# Minibinder mutants against a Streptomyces core-binding domain protein

The target is a core-binding (CB) domain-containing protein from Streptomyces.

Target sequence: MGSDPSLTLALDRVQDAWQSMAARGEFTEQTLDKFGLLLKRFERYMQLRGAVVLGDVTADLTEDFVTARGRSRHGRVTDSAAATMRLRRSVVRTAYRTMRELGLSDADPARDIVLPARAVGGVRPLAEDEVIDLRHRASFVTRPSRHGAAAALALAGGHSGEIGHIRVRDLDVSHRRVWMHGSTKADARWCPLDDWGLNVLTSRAKFVSARQLRRESAPNARLAVSDRHGSDAYLQARACVALGDLLKRIGLGDEEDIKPSSVTAWAAVAEFERTGHIEDAARRLGLRSLDRAAAVIGHTWRTPGPEDGQEALGA

Starting minibinder: SKKEKAKQLVEAYAEDLGEDLQEVADYIEAGKNIVAIYRLREAERFGGKRFEKLLKEVEELLK

Modelled complex:
């Protein structure tokens, strides 16, 4: 477009949009407060480095903000510092997504930032801020999608081997839950749905039901796969592709510790955080071993470190 | 209209290439051209040259 928008005015518009999203339930109040604070820190960081208009915010400056005070003098990154950097990256990514939706900018200066893996060979669960971005990216304006359905099922606790098998009849709207059929590695179970998941799956169920040639076939329609049938391996591959595509689009595709199973793992983390019991996390994922459930969520309780004081404004 | 042409072009490609492009058509319908083009650039970046012609044509139509 013509003139480059003011940084301050654009970020004020973003803050206003986020308040509206919170009023609609798309952000919790805690998330709104945290994101709002970090966005103000981002703004000040850029202003102190001479930024006046959006074009002054470069990818290099953005990476400097995201990684500020996140490395020791010897270059090592602790797990708590990495989590702080991921949160800063999520806030900047969400702000620029909001600006695109407001028509203010097509920039994405945090797009290519890749942050250290938590553990060698380990898959980590998504963090809450990453789930917010996933939900948004999986949401649709006018048409429910199989990608959205796959995300909703994984966030409810469904594994990639289960998601492609879930049909309209498996959705229990009145009890706000979905039946996961289990697999050789997971027990069959009801997984509760939050408001977002219930809305996504209900809309998808209506969409696929309306497209059946015969009314009695509607309960058999699959939610996350468009094909009429397929082998177990095919259905699993389709679920993995759908989730992988969403992860790439939210900028996590190059993270070595993020896989489609990271989405499912969040459901276990959320359940553990809600109840305090690893047994409940295991039950959510249908896992028969508490050791396996602990491994999935990365459960190790430790004394909080100083990382909470190292948020973006430290730069 | 150029907007309707862009939407129809994306919908035709979506039919051939999968549901990823339906989101783009929805954004065009809603008048959110910056988001629509951004999503299409994502599709080209991750899906390769098969999206290159579509991106160029949609960018021209939504200019």
């Amino acid at each position: 477009m013509g003139s480059d928008p003011s940084l301050t005015l654009a970020l004020d518009r973003v803050q206003d949009a986020w308040q509206s999203m919170a009023a609609r339930g798309e952000f919790t109040e805690q998330t709104l407060d945290k994101f709002g604070l970090l966005l103000k820190r981002f703004e000040r960081y850029m202003q102190l480095r001479g930024a006046v208009v959006l074009g002054d915010v470069t990818a290099d400056l953005t990476e400097d903000f995201v990684t500020a005070r996140g490395r020791s003098r010897h270059g090592r990154v602790t797990d708590s510092a990495a989590a702080t950097m991921r949160l800063r990256r999520s806030v900047v990514r969400t702000a620029y997504r909001t600006m695109r939706e407001l028509g203010l900018s097509d920039a994405d200066p945090a797009r290519d930032i890749v942050l250290p893996a938590r553990a060698v060979g380990g898959v980590r669960p998504l963090a809450e801020d990453e789930v917010i971005d996933l939900r948004h990216r999986a949401s649709f304006v006018t048409r429910p999608s199989r990608h959205g359905a796959a995300a909703a099922l994984a966030l409810a606790g469904g594994h990639s081997g289960e998601i492609g098998h879930i049909r309209v009849r498996d959705l229990d709207v009145s009890h706000r839950r979905v039946w996961m059929h289990g697999s050789t590695k997971a027990d069959a179970r009801w997984c509760p749905l939050d408001d977002w998941g219930l809305n996504v799956l209900t809309s998808r169920a209506k969409f696929v039901s309306a497209r059946q040639l015969r009314r009695e076939s509607a309960p058999n329609a699959r939610l996350a796969v468009s094909d009429r049938h397929g082998s177990d391996a095919y259905l699993q591959a389709r679920a993995c592709v759908a989730l992988g595509d969403l992860l790439k689009r939210i900028g996590l595709g190059d993270e070595e510790d993020i896989k489609p199973s990271s989405v499912t793992a969040w459901a276990a983390v959320a359940e553990f955080e809600r109840t305090g019991h690893i047994e409940d996390a295991a039950r959510r994922l249908g896992l028969r071993s508490l050791d396996r459930a602990a491994a999935v969520i990365g459960h190790t309780w430790r004394t909080p470190g100083p990382e909470d004081g190292q948020e973006a404004l430290g730069a | 209209s150029k907007k309707e042409k862009a939407k129809q072009l994306v919908e035709a490609y979506a039919e051939d290439l999968g549901e990823d492009l339906q989101e783009v058509a929805d954004y065009i319908e809603a008048g959110k051209n910056i988001v629509a083009i951004y999503r299409l650039r994502e599709a080209e970046r991750f899906g390769g040259k098969r999206f290159e012609k579509l991106l160029k044509e949609v960018e021209e139509l939504l200019k």

All structures and binding effects described here are computed predictions, not measurements.

## Glu23→Asp, Asp26→Tyr, Glu42→Leu and Arg45→Phe

These changes, when placed in the starting design, unfavorably shift predicted binding. Originally, binder Glu23 pairs with target Arg137 and rests against Phe140, while binder Glu42 forms salt bridges with target Arg137 and Arg249. Binder Asp26 grazes target Thr142 and Arg143, and binder Arg45 lies against the like-charged target Arg111. The mutant cannot be placed reliably. Losing acidic partners for the arginines may hurt, but no change is isolated.

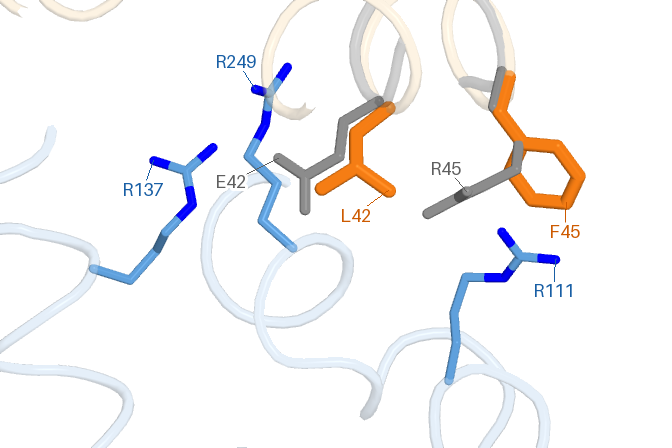
Glu42→Leu and Arg45→Phe, overlaid on the earlier pose near target Arg111, Arg137 and Arg249, with old side chains gray, new ones orange and target residues blue. Here and below, any dashes link polar atoms that lie close in one sampled model; only those that persist from model to model count as bonds in the text.

## Gly47→Phe

The Gly47→Phe mutant is predicted to have greatly enhanced affinity and becomes the running best. In binder helix 2, the glycine has no steady target contact, and the phenylalanine only brushes target Arg249. The pose shifts, however: binder Glu15 gains a salt bridge to target Arg146 and a hydrogen bond to Ser226, while binder Glu23 leaves target Phe140. The benefit therefore seems indirect, perhaps because replacing a flexible glycine steadies the helix and reseats the binder.

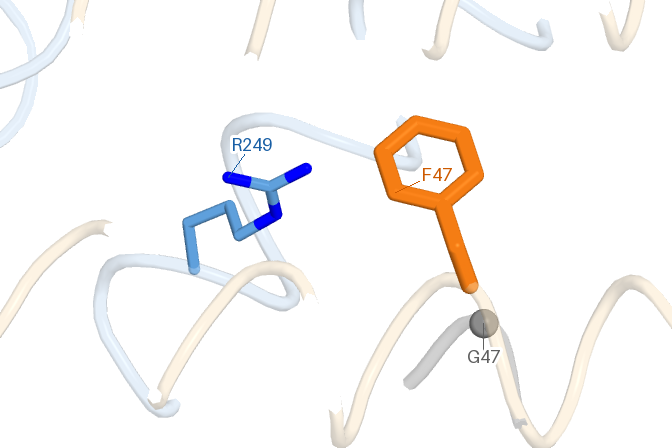
Gly47→Phe beside target Arg249.

## Glu11→Tyr, Ile34→Glu, Tyr38→Gln and Phe46→Arg

The sequence containing these changes is predicted to bind far more loosely than the running best. Beforehand, binder Ile34 sits against target Arg100, Gly103 and Asp106, and binder Tyr38 contacts target Arg100 and hydrogen-bonds to Asp108. Binder Phe46 covers target Asp245, Lys248 and Arg249, whereas binder Glu11 only skims target Arg228. No dependable pose emerges for the mutant. Exchanging hydrophobic and aromatic surfaces for polar ones is a plausible cause, although the individual effects are unresolved.

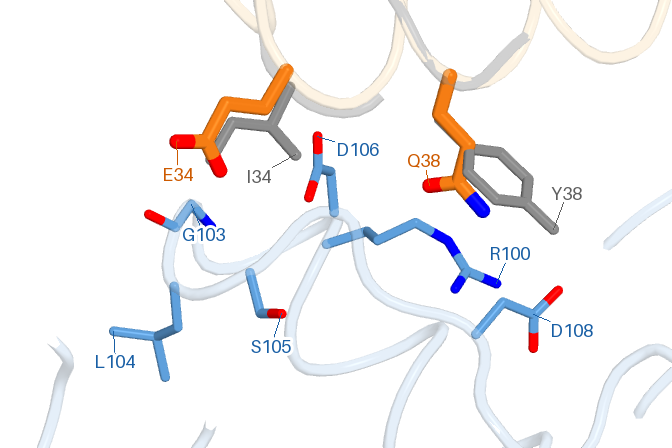
Ile34→Glu and Tyr38→Gln, overlaid on the earlier pose near target Arg100, Gly103, Asp106 and Asp108.

## Lys32→Arg

Under Lys32→Arg, modelled binding is far worse. Lys32, in the binder's loop, donates a hydrogen bond to the backbone of target Glu101, and the arginine mutant has no trustworthy placement. The charge is conserved, so the broader guanidinium group may fit poorly among these particular neighbors.

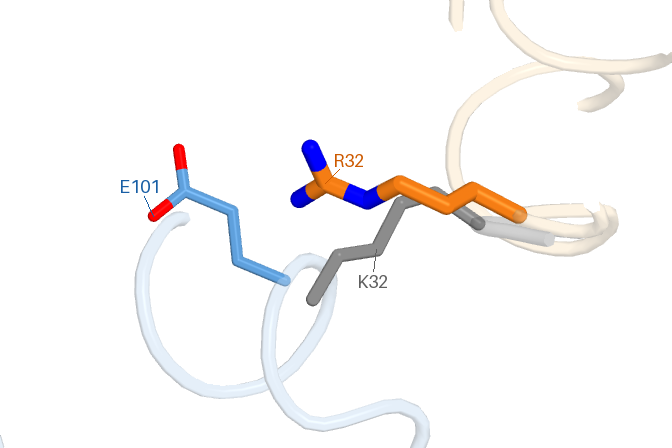
Lys32→Arg beside target Glu101.

## Tyr27→His

If the binder takes on Tyr27→His, its engagement with the target will likely be preserved. In helix 1, the tyrosine rests on target Val141, while the histidine meets Phe140. Binder Asp26 gains target Thr142, binder Val35 reaches target Phe140, and binder Arg39 hydrogen-bonds to that residue's backbone. Meanwhile, binder Glu15 and Glu19 lose contacts around target Ser145 and Arg146. The gains and losses appear to cancel, and the change is not kept.

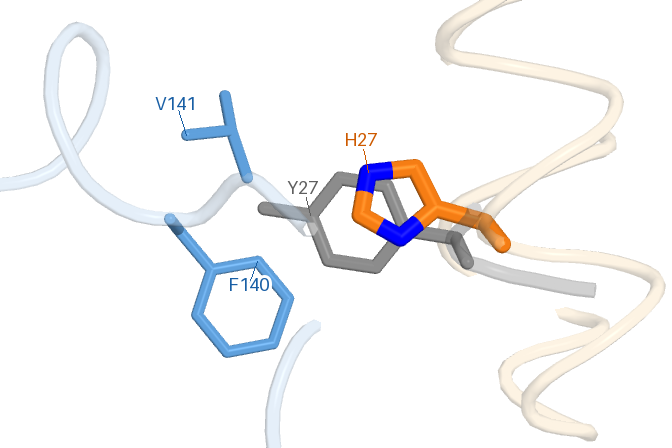
Tyr27→His beside target Phe140 and Val141.

## Asn33→Asp

Asn33→Asp leaves the binder's predicted hold about as it was, and the running best stands. Neither side chain at this helix 2 position touches the target steadily, so the added charge has no evident partner.

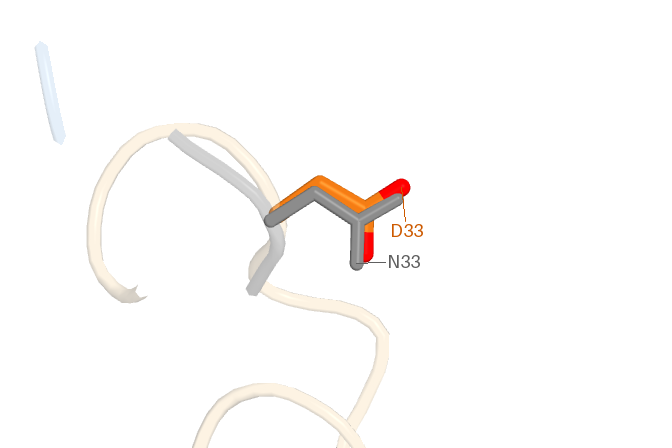
Asn33→Asp, with no target residue close enough to draw.

## Ile34→Phe

Ile34→Phe, when placed in the running best, shifts computed binding unfavorably. The phenylalanine retains the isoleucine's contacts with target Arg100, Gly103 and Asp106 and adds Leu104 and Ser105. Wider contact thus brings no benefit, possibly because this target loop accommodates a compact branched side chain more easily than a rigid ring.

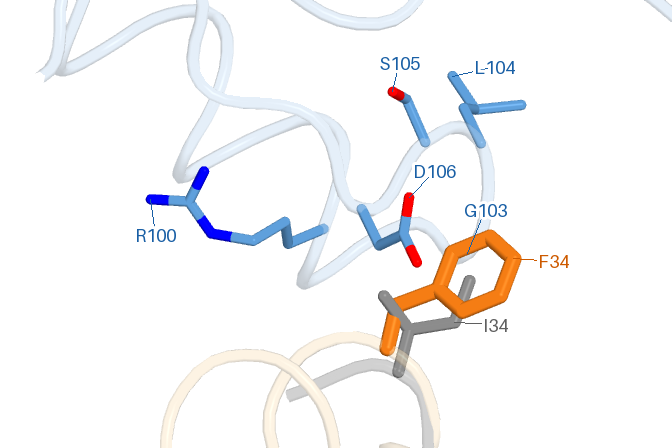
Ile34→Phe against target Arg100 and the loop from Gly103 to Asp106.

## Tyr27→Phe, Ala30→Glu, Leu40→Phe and Phe47→Gly

This mutant is predicted to have sharply reduced affinity. In the running best, binder Tyr27 contacts target Val141, binder Ala30 grazes the same residue, and binder Leu40 has no steady partner. The mutant's position on the target is uncertain. Removing binder Phe47, which lightly touches target Arg249, undoes the earlier beneficial change and probably contributes, though the other changes may also matter.

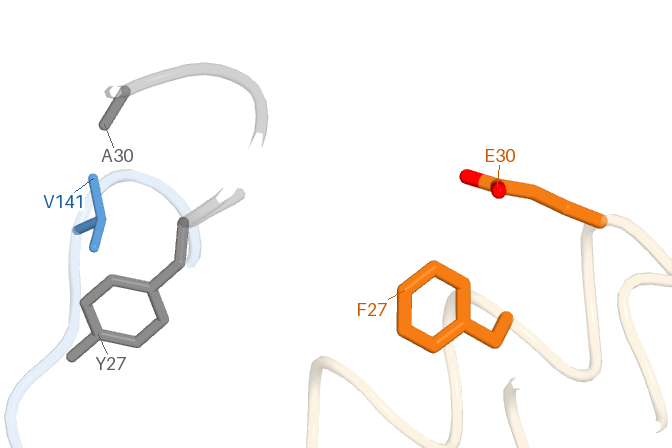
Tyr27→Phe and Ala30→Glu, overlaid on the earlier pose near target Val141.

## Tyr27→His, Lys32→Arg, Asn33→Asp and Gly48→Lys

The sequence containing these changes is predicted to bind more tightly, and all four are carried into the new running best. Binder residue 27 moves from target Val141 to Phe140, and binder residue 32 trades its hydrogen bond to target Glu101 for contact with Phe140 as well. Binder Asp26 gains target Thr142, while binder Glu15 and Glu19 again lose contacts around target Ser145 and Arg146. Binder positions 33 and 48 make no steady target contact before or after.

Individually, His27 and Asp33 are neutral and Arg32 is strongly unfavorable in the predictions, so context matters. The smaller His27 might make room for Arg32, and Lys48 might stabilize helix 2. However, Gly48→Lys is not tested alone, and no single change can be credited.

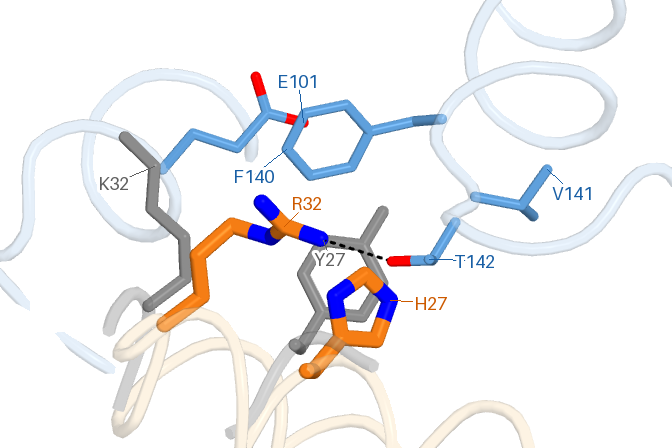
Lys32→Arg and Tyr27→His near target Glu101, Phe140, Val141 and Thr142.

## Glu15→Val

Under Glu15→Val, predicted binding is worse. Glu15, in binder helix 1, hydrogen-bonds to target Ser226 and forms a salt bridge with Arg238, whereas valine makes only glancing contact with Arg238. The loss probably reflects a short, nonpolar side chain's inability to supply either interaction.

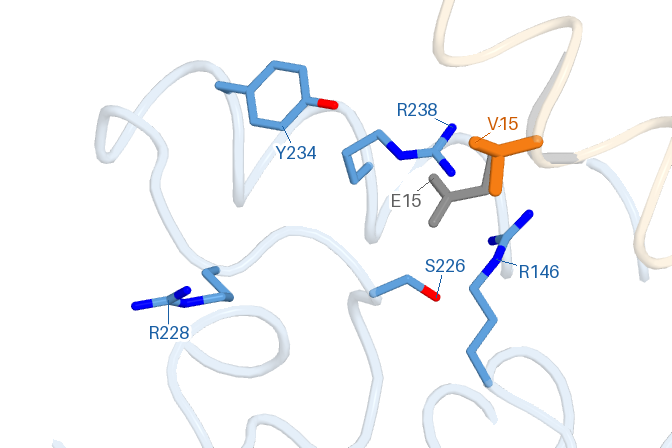
Glu15→Val near target Arg146, Ser226 and Arg238.

## Gln8→Glu

If the binder takes on Gln8→Glu, its engagement is expected to be preserved, and the change is not adopted. Both of these similarly sized side chains lie against target Tyr234, suggesting that this helix 1 contact depends little on charge.

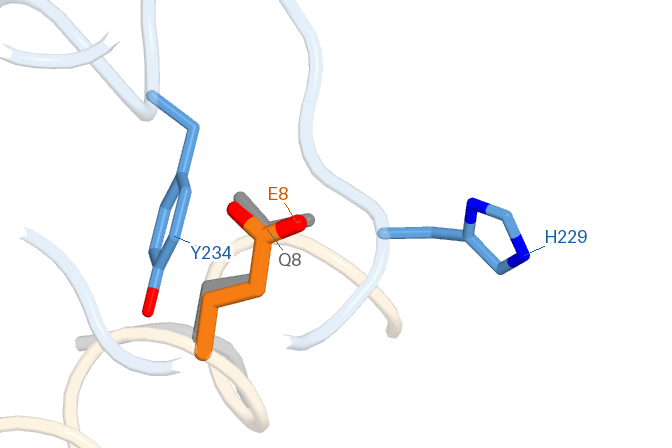
Gln8→Glu near target His229 and Tyr234.

## Glu23→Asp

Glu23→Asp leaves the modelled hold essentially as it was and is not retained. Binder Glu23 now only skirts target Val141 and Ser145, and the shorter aspartate skirts Val141 alone. Binder Arg39 gains a hydrogen bond to the backbone of target Phe140, without evident benefit. Position 23 appears peripheral in this pose.

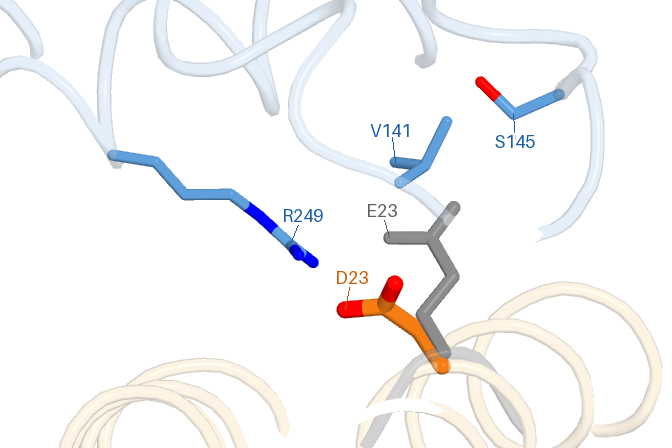
Glu23→Asp near target Val141, Ser145 and Arg249.

## Asp16→Asn

Asp16→Asn, when placed in the running best, shifts predicted binding unfavorably. Binder Asp16 forms salt bridges with target Arg146 and Arg238, despite lying near the like-charged target Asp245. Asparagine offers only a hydrogen bond to Arg146, and binder Ala12 and Arg50 no longer sit close to target Arg238. Because the two side chains are nearly the same size, the negative charge is probably what matters.

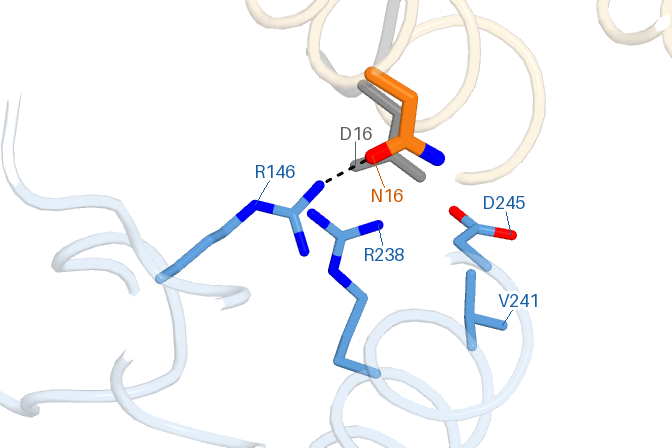
Asp16→Asn near target Arg146, Arg238 and Asp245.

## Glu11→Asp, Glu15→Asp, Arg41→Tyr and Glu42→Gln

This mutant is computed to have much lower affinity. In the running best, binder Glu15 engages target Ser226 and Arg238, binder Arg41 pairs with target Asp106, and binder Glu42 pairs with target Arg137 and touches Arg249. Binder Glu11 has no steady contact. The mutant yields no reliable pose. Shortening or neutralizing salt-bridge partners on both helices could explain the loss, but their shares cannot be separated.

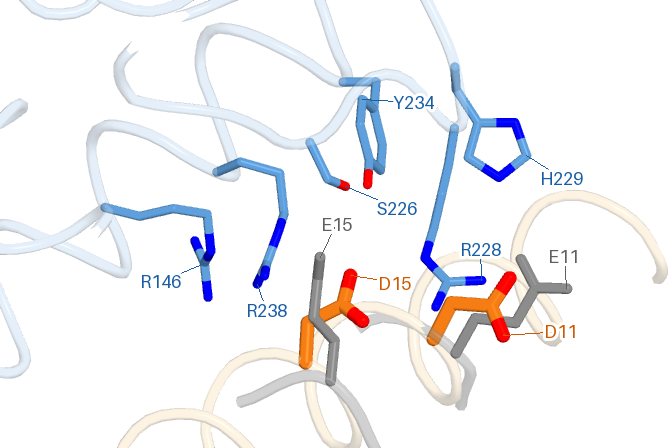
Glu15→Asp and Glu11→Asp, overlaid on the earlier pose near target Arg146, Ser226, Arg228 and Arg238.

## Arg41→Lys

The sequence containing Arg41→Lys is predicted to bind about as tightly, so the running best stays. The arginine's salt bridge to target Asp106 gives way to a marginal lysine contact. That bridge appears dispensable, at least while the positive charge remains.

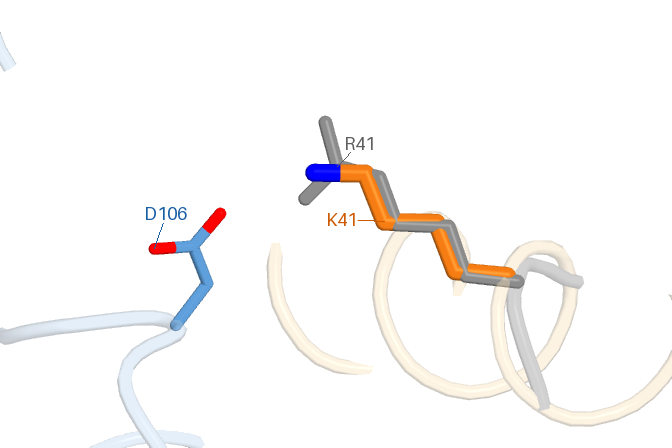
Arg41→Lys beside target Asp106.

## Gln22→Lys

Under Gln22→Lys, predicted binding is largely unaffected, and the change is not kept. Binder Gln22 rests against target Arg143, which the like-charged lysine scarcely reaches. Binder Asp26 also loses its packing against Arg143, while binder Glu15 regains contact with target Arg146, perhaps compensating.

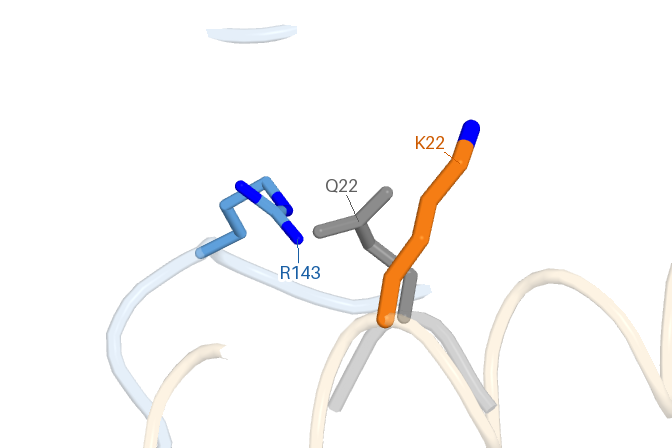
Gln22→Lys beside target Arg143.

## The final design

The overall best design carries Tyr27→His, Lys32→Arg, Asn33→Asp, Gly47→Phe and Gly48→Lys. It is predicted to bind far better than the starting design, with a confidently modelled interface.

Final minibinder: SKKEKAKQLVEAYAEDLGEDLQEVADHIEAGRDIVAIYRLREAERFFKKRFEKLLKEVEELLK

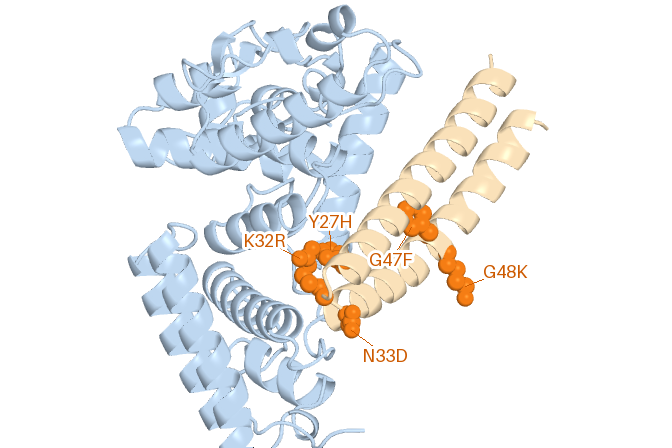
The final complex, with the target pale blue, the binder pale orange and side chains that differ from the start shown as orange spheres.

## What the target wants from a binder

The predictions favor acidic side chains facing the target's arginines. The clearest cases are binder Glu15, at target Ser226 and Arg238, and binder Asp16, at target Arg146 and Arg238. Binder Glu19, Asp20, Asp26 and Glu42 also pair with target Arg146, Arg249, Arg143 and Arg137, respectively, though none is tested alone.

Along binder helix 2, the predictions favor isoleucine over phenylalanine at position 34. Binder Val35 and Tyr38 contact target Arg100, and binder Phe46 covers target Lys248 and Arg249, but their individual contributions are unresolved. Phenylalanine is strongly preferred to glycine at binder position 47, despite little direct contact. Binder His27 and Arg32 meet target Phe140 and are favored as a set with Asp33 and Lys48. Binder positions 8, 22, 23, 33 and 41 tolerate the single changes tried.

The predictions argue against removing the charge at binder position 15 or 16, placing a bulky ring at 34, introducing Arg32 without its accompanying changes, or disrupting several packing contacts or salt bridges at once.